Side-chain recognition between a minibinder and a YlbF family regulator

The starting design was a 65-residue minibinder that lay with its third and fourth helices against a helical face of the target, a YlbF family regulator from Verrucomicrobiae.

Target sequence: MTTTLETSIRAKTRDLCESILQQPEFGELRLKIDQFLVNDAARQQYQELTEQGEYLHHKQHQGVQLTKEEVEGFEKKREAFMKNPVARGFMDAQDQAFQMRDIVAKYVSKTFELGRVPTEEDLGEGGCGEGCGCH

Starting design: MSEELRDFFKNDDPSESVLEKLVDIAEENDENLIEVLIILMIFFEDPETFSRFVLKLLEIYERRE

Predicted complex (target, then binder):
């Protein structure tokens, strides 16, 4: 028999959020984001790359052929961005956040699907598993 | 958020009104830009859509500062 507090979805969800915040991986994620936000060069590279990508994507959507110079210029900016360790850290933070999301989403979706709490076997359909290194 | 909303964002520029509401909610809860970005990272796994939202979010914060 569980208490009303233990069956409260709101209370349990807050506990889950606290556990996420206490994971070492979450601390690294926050550090990578903070380092990005305070690094003018990395933010400028990100802005320029994203704006150029949107411009080129818009041209393709309009049926306009991209020039060799445009393609090479974009690839050069993308390469420089990925070589910046602060920028790479920001992209790694996104991957880490998504992996945490996937674990939570899988447990919830399997619970609804099965009508019971999933076992490790129930969760073995891929994504972040035993060989993935998640917490 | 549903697959339909995700398709909406992929077909157009990120909705500024949605991002303004997210910032309002964050400020009401004393959350900062880092928390909003984490939410965007989790919510939008597609890097192209995420990048567009990040730029719009940064523009909104700069206007409010």
């Amino acid at each position: 028999m569980t208490t009303t507090l233990e069956t409260s979805i709101r209370a349990k969800t807050r506990d889950l959020c606290e556990s996420i915040l206490q994971q070492p991986e979450f601390g690294e994620l926050r550090l990578k984001i903070d380092q990005f936000l305070v690094n003018d060069a990395a933010r400028q590279q990100y802005q320029e790359l994203t704006e150029q990508g949107e411009y080129l994507h818009h041209k393709q959507h309009q049926g306009v052929q991209l020039t060799k110079e445009e393609v090479e210029g974009f690839e050069k900016k993308r390469e420089a961005f990925m070589k910046n360790p602060v920028a790479r850290g920001f992209m790694d933070a996104q991957d880490q956040a998504f992996q945490m999301r996937d674990i939570v989403a899988k447990y919830v979706s399997k619970t609804f699907e099965l009508g019971r709490v999933p076992t490790e076997e129930d969760l073995g359909e891929g994504g972040c598993g035993e060989g993935c290194g998640c917490h | 958020m549903s697959e339909e909303l995700r398709d909406f964002f992929k077909n157009d520029d990120p909705s500024e009104s949605v991002l303004e509401k997210l910032v309002d909610i964050a400020e009401e809860n004393d959350e900062n830009l880092i928390e909003v970005l984490i939410i965007l990272m989790i919510f939008f796994e597609d890097p192209e859509t995420f990048s567009r939202f990040v730029l719009k979010l940064l523009e909104i914060y700069e206007r409010r500062e």

The binder's Leu33, Ile34, Leu37 and Ile38 gathered around the target's Ile33 and Leu37, while its Met41 and Phe50 met Phe90 and Gln94. Its Glu35, Arg52 and Glu62 formed salt bridges with Arg30, Glu54 and Arg43, respectively. All structures and outcomes described here were computed, not measured. Each mutant was made from the current lead and compared with it; replaced residues belong to the binder, and the partners they touch belong to the target.

1. The first mutant combined E45R, E48Q and S51I. Glu45 had rested on Phe98, Glu48 had grazed His57, and Ser51 had hydrogen-bonded to Tyr46 and touched Thr50. Following these replacements, predicted binding was greatly reduced. The mutant could not be placed reliably on the target, so the cause remained unknown.

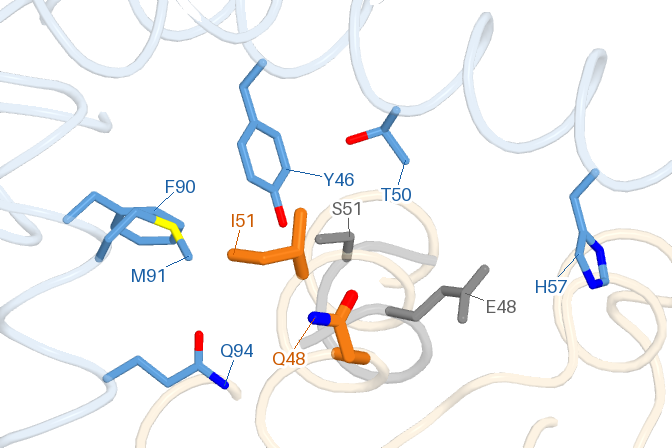
S51I and E48Q, laid onto the earlier pose near the target's Tyr46, Thr50 and His57, with old side chains gray, new ones orange and target residues blue. Dashes in these pictures mark polar contacts in a single prediction; the text follows the consensus of the predictions, so the two can differ.

2. L33F, L37I, E48Q and L55Y came next. Leu33 and Leu37 had both touched the target's Leu37, the latter also meeting Ile33; Glu48 had skimmed His57, and Leu55 had lain against Tyr46, Gln47 and Thr50. The mutant was predicted to bind far more loosely than the current lead. Again no dependable pose emerged to explain why.

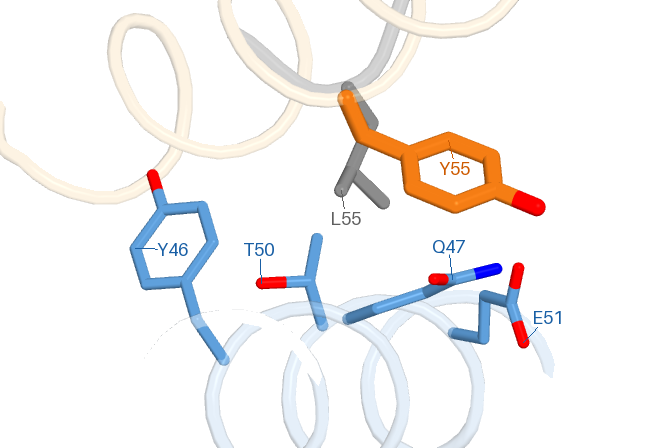
L55Y, laid onto the earlier pose beside the target's Tyr46, Gln47 and Thr50.

3. I34R, L37Y and F44T altered two neighbors of the target's Ile33 and a loop residue that brushed Gln94. Under these replacements, modelled binding was worse. Tyr37 reached Phe90 and Thr44 made a backbone hydrogen bond to Arg101, but the binder shifted. Arg34 paired with Asp34 while also approaching Arg30, whose like charge may have offset the salt bridge.

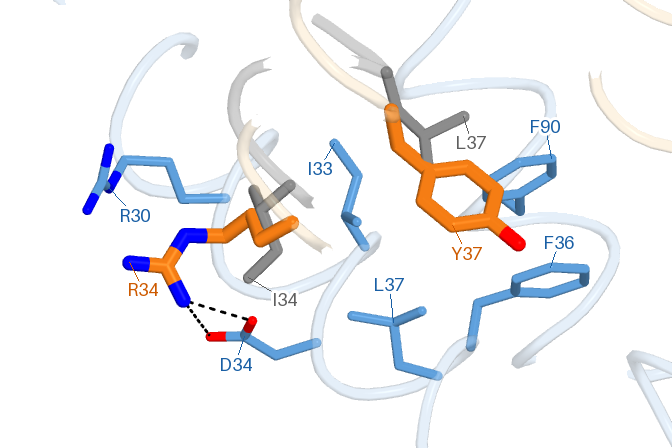
I34R and L37Y with the target's Arg30, Ile33, Asp34 and Phe90.

4. I42F stood alone, at the end of the third helix, where Ile42 had touched Ala97 and Arg101. With this replacement, binding was expected to increase, and the mutant became the current lead. Phe42 kept both partners and added Phe26, suggesting that the ring filled hydrophobic space beyond isoleucine's reach. Elsewhere, the binder's Glu48 gained a salt bridge to Arg78, and its Arg52 lost the one to Glu54.

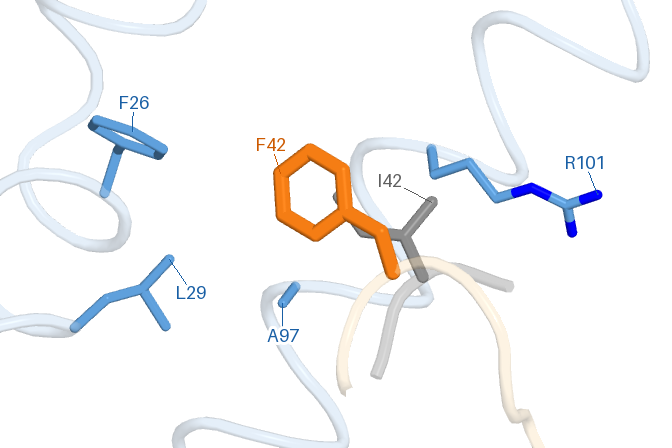
I42F among the target's Phe26, Leu29, Ala97 and Arg101.

5. L33F, V54A and L58Y were combined. Leu33 had contacted the target's Leu37, Val54 had met Tyr46, and Leu58 had only grazed Leu37 and Arg43. The changes rendered the binder much less sticky in the prediction. Without a trustworthy pose, crowding by the new rings could not be distinguished from lost packing at position 54.

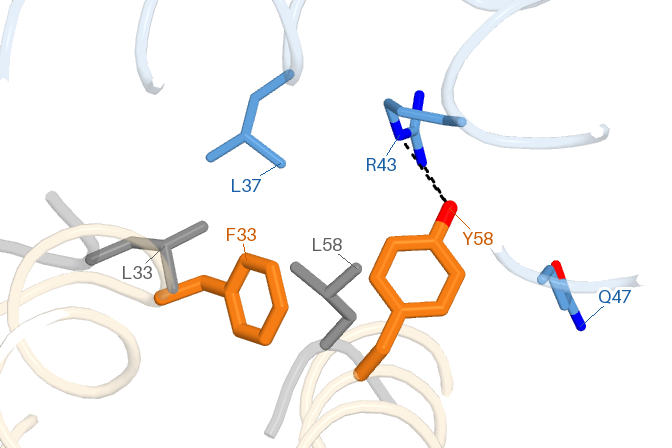
L58Y and L33F near the target's Leu37, Arg43 and Gln47.

6. K10R exchanged one positive side chain for another in the first helix, where Lys10 had no steady partner. Following it, predicted binding was reduced. Arg10 found no steady partner either, and the contacts offered no explanation.

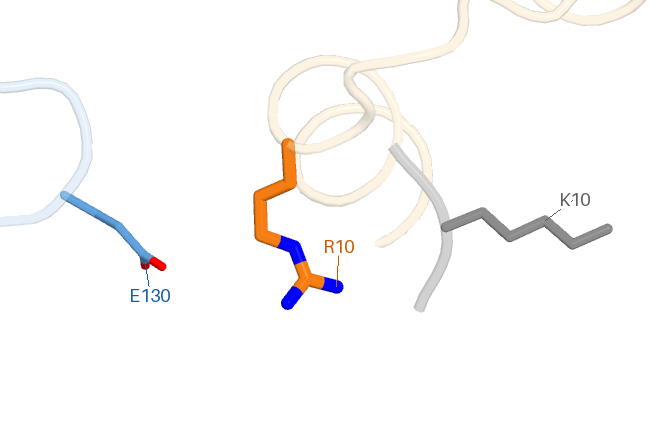
K10R and the target's Glu130, with the old binder laid onto the new pose.

7. M41L, F50L and L58M were made together. Met41 had spanned Ile33, Phe90, Ala93 and Gln94, Phe50 had met Phe90 and Gln94, and Leu58 had lain at the margin. The mutant was computed to bind far more loosely. The binder shifted, Leu41 kept only Ile33, and Leu50 kept only Gln94, although Met58 met Phe36 and Arg43. Leucine probably lacked the reach to cover Phe90 from either position.

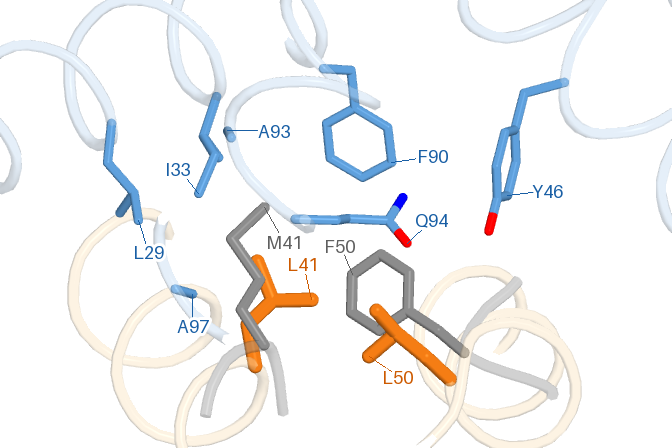
M41L and F50L with the target's Ile33, Phe90, Ala93 and Gln94.

8. E35D, F42Y and F50I changed the salt-bridge partner of Arg30 and the rings facing Phe26 and Phe90. Under them, modelled binding was far worse, and no reliable pose was found. Burying a hydroxyl at position 42 or removing the ring at 50 could each have been costly, but neither was isolated.

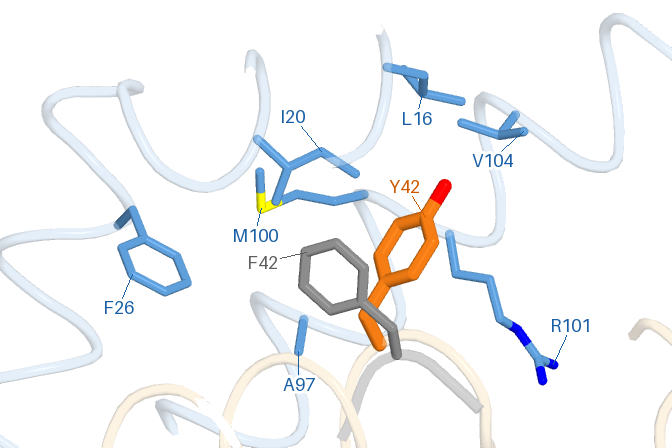
F42Y among the target's Phe26, Ala97, Met100 and Arg101.

9. I34S, F50R, L55V and L58I followed. Ile34 had covered Arg30, Ile33 and Asp34; Phe50 had met Phe90 and Gln94, Leu55 had lain by Tyr46, and Leu58 had skimmed Leu37 and Arg43. Binding was expected to decrease sharply. In a shifted pose, Val55 kept its partners and Ile58 gained some. Ser34 and Arg50 hydrogen-bonded to Asp34 and Gln94, apparently a poor exchange for packing against Ile33 and Phe90.

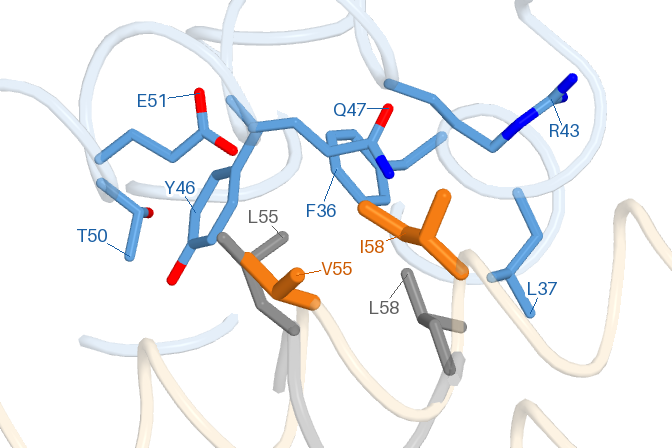
L55V and L58I beside the target's Phe36, Arg43, Tyr46, Gln47 and Thr50.

10. I34S, F42M, F44M and E45D altered side chains facing Ile33 and Phe26, along with two loop residues: Phe44, whose backbone bonded to Gln94, and Glu45, which rested on Phe98. The set made the binder less sticky in the model. Ser34 no longer covered Ile33, Met42 missed Phe26, and Met44 and Asp45 only brushed the target. Thinner hydrophobic contact was the likely cost.

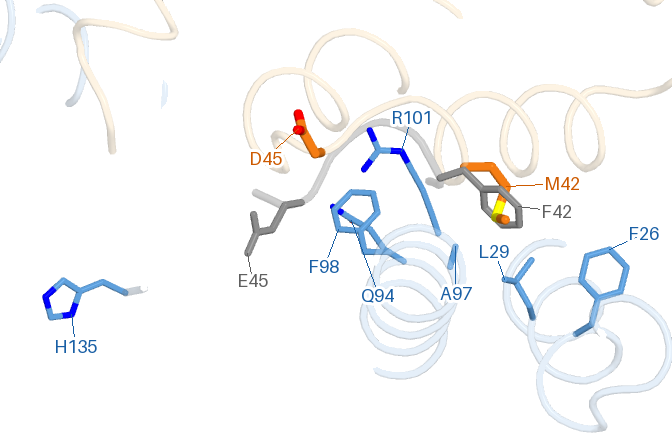
F42M and E45D near the target's Phe26, Ala97, Phe98 and Arg101.

11. I34M, E35K, I38L and F44Y were combined. Ile34 and Ile38 had both touched Arg30 and Ile33, Glu35 had paired with Arg30, and Phe44 had bonded to Gln94. Following these replacements, predicted binding was greatly reduced. Met34 kept its contacts and Leu38 added Leu29, but Tyr44 lost the backbone bond and Lys35 had no steady partner. Reversing the charge opposite Arg30 plausibly contributed, even though the binder's Glu31 took over the salt bridge.

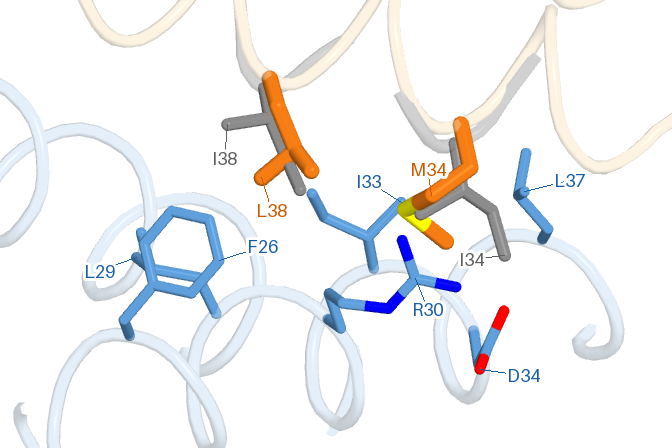
I34M and I38L against the target's Leu29, Arg30, Ile33 and Asp34.

12. E35D, E48F and E59K replaced three glutamates, the first paired with Arg30, the second with Arg78, and the third without a steady partner. The mutant was predicted to bind more tightly and became the current lead. Asp35 preserved its salt bridge, Lys59 stayed free, and the binder's Arg52 paired with Glu54 again. Phe48 lay across Gly53, Glu54 and His57. Glycine leaves room for a flat ring, making this a plausible, though unisolated, source of the gain.

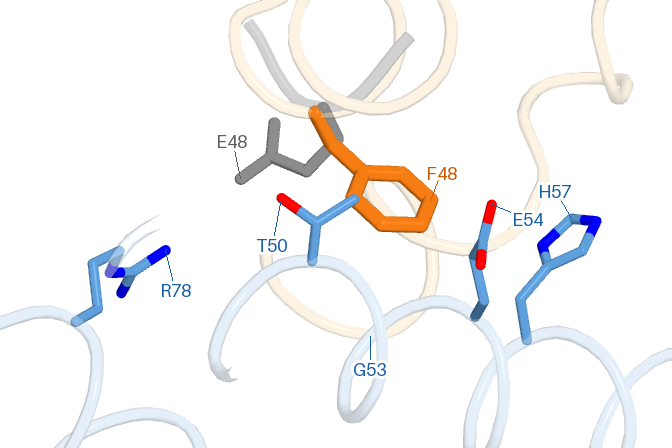
E48F with the target's Gly53, Glu54, His57 and Arg78.

13. K10R, F50R and R52K changed the unpartnered Lys10, the ring against Phe90 and Gln94, and the arginine paired with Glu54. Under them, modelled binding was far worse. Arg10 remained free, Lys52 touched Glu54 without a salt bridge, and Arg50 only hydrogen-bonded to Gln94. Uncovering Phe90 again seemed important, although K10R had been unfavorable by itself.

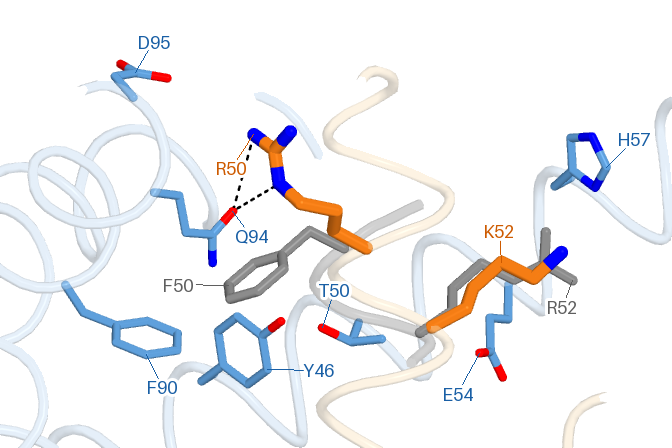
F50R and R52K near the target's Glu54, Phe90 and Gln94.

14. I38L, V54L and L55V reshaped aliphatic side chains, the first of which had touched Ile33 and the other two Tyr46. Binding was expected to decrease steeply. Yet Leu38 added Leu29 and Arg30, Leu54 added Phe90, and Val55 kept its partners. The binder's Met41, Phe44 and Glu45 lost their hold on Ala93, Gln94 and Phe98, respectively, so altered shapes may have disturbed the fit further along the interface.

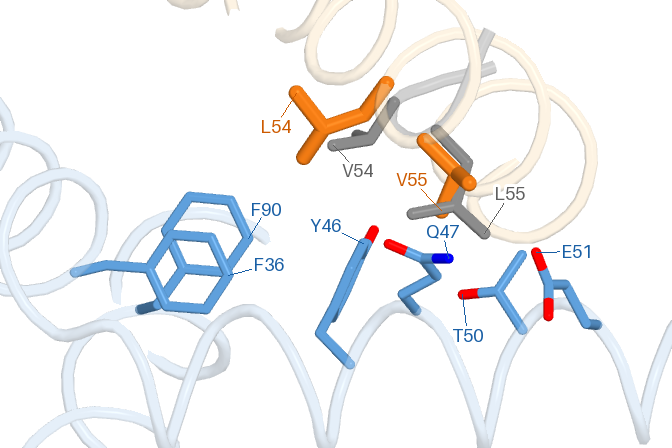
L55V and V54L beside the target's Tyr46, Gln47, Thr50 and Phe90.

15. L5W enlarged a first-helix residue that had no steady contact. It rendered the binder about as sticky as before in the prediction, and was not retained. Trp5 touched Val71 and Glu75 and hydrogen-bonded to the latter, but these contacts outside the main site apparently added little.

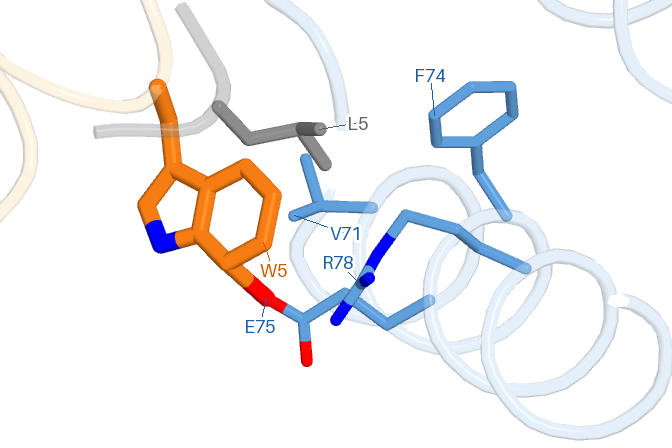
L5W near the target's Val71 and Glu75.

16. I38L, F44M, R52K and L58I were brought together. Ile38 had touched Ile33, Phe44 had bonded to Gln94, Arg52 had paired with Glu54, and Leu58 had grazed Leu37 and Arg43. Following these replacements, predicted binding was enhanced, and the mutant became the current lead. Leu38 added Leu29 and Arg30, Ile58 settled on Leu37, Met44 kept the backbone bond, and Lys52 touched Glu54 without a salt bridge. The binder's Phe42 and Val54 also reached Leu29 and Phe90, respectively, suggesting closer hydrophobic packing. All four replacements had appeared in poorer mutants, so a group's outcome was an uncertain guide to its members.

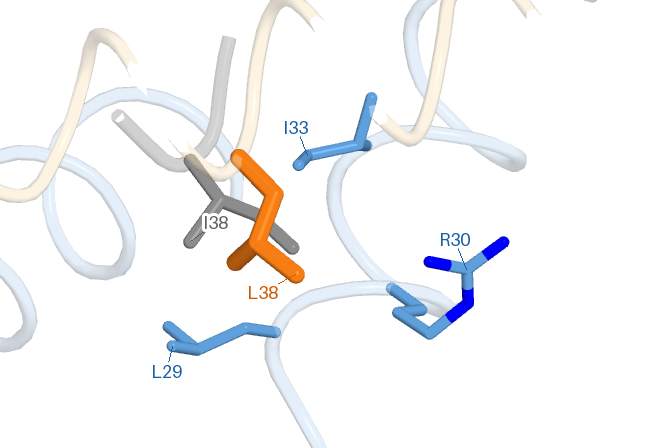
I38L against the target's Leu29, Arg30 and Ile33.

17. D7R, K10R, E45D and V54L were combined. Asp7 and Lys10 had no steady partners, Glu45 had rested on Phe98 with a backbone bond to Gln94, and Val54 had met Tyr46 and Phe90. The mutant was computed to bind far more loosely. The arginines stayed free and Leu54 kept its partners, but Asp45 lost both of its own, and the binder's Phe42 left Phe26. The shorter acid or the bulkier leucine may have unsettled the fit.

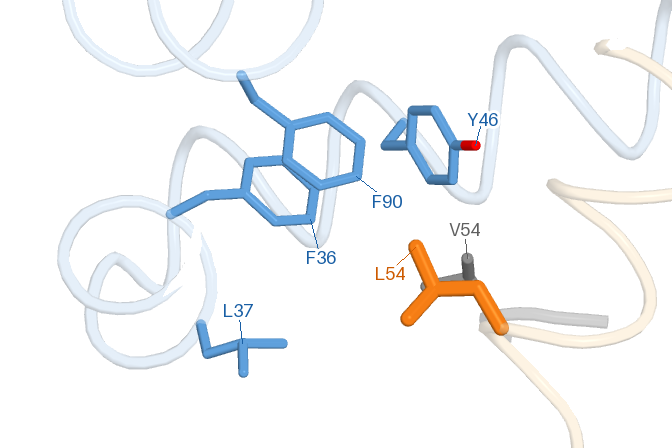
V54L among the target's Phe36, Leu37, Tyr46 and Phe90.

The best design overall was mutant 16, which carried E35D, I38L, I42F, F44M, E48F, R52K, L58I and E59K. It had a confidently modelled interface and was predicted to bind far better than the starting design.

Final design: MSEELRDFFKNDDPSESVLEKLVDIAEENDENLIDVLLILMFFMEDPFTFSKFVLKLIKIYERRE

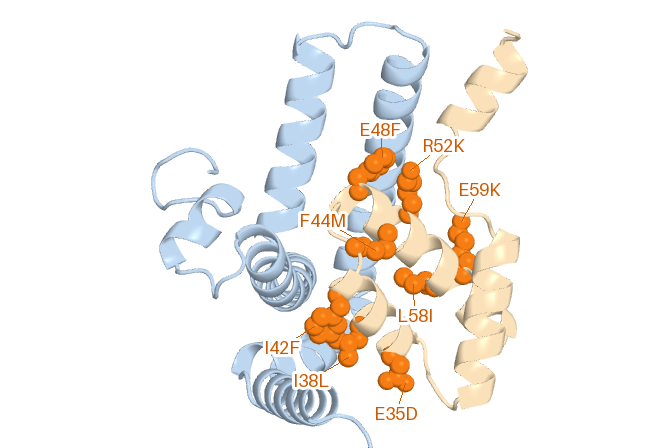
The final complex, with the target pale blue, the binder pale orange and side chains that differ from the start as orange spheres.

The predictions favored continuous hydrophobic cover of this target's helical face. The clearest preference, shown by a single replacement, was for phenylalanine over isoleucine at binder position 42, opposite Phe26. Evidence from combined replacements favored the long Met41 and aromatic Phe50 against Phe90 and Gln94, a ring at 48 over Gly53, and aliphatic side chains at 34, 37, 38 and 58 around the target's Ile33 and Leu37. It also favored keeping Val54 and Leu55 against Tyr46, Glu45 against Phe98, and an acid at 35 facing Arg30.

The changes to avoid, on the same predictions, were arginine at 10 and, less certainly, polar residues at 34, loss of the ring at 50, resizing at 54 or 55, and shortening or charge reversal at 45. New hydrogen bonds and peripheral contacts did not reliably help; the favored designs extended the central packing while keeping what was already there.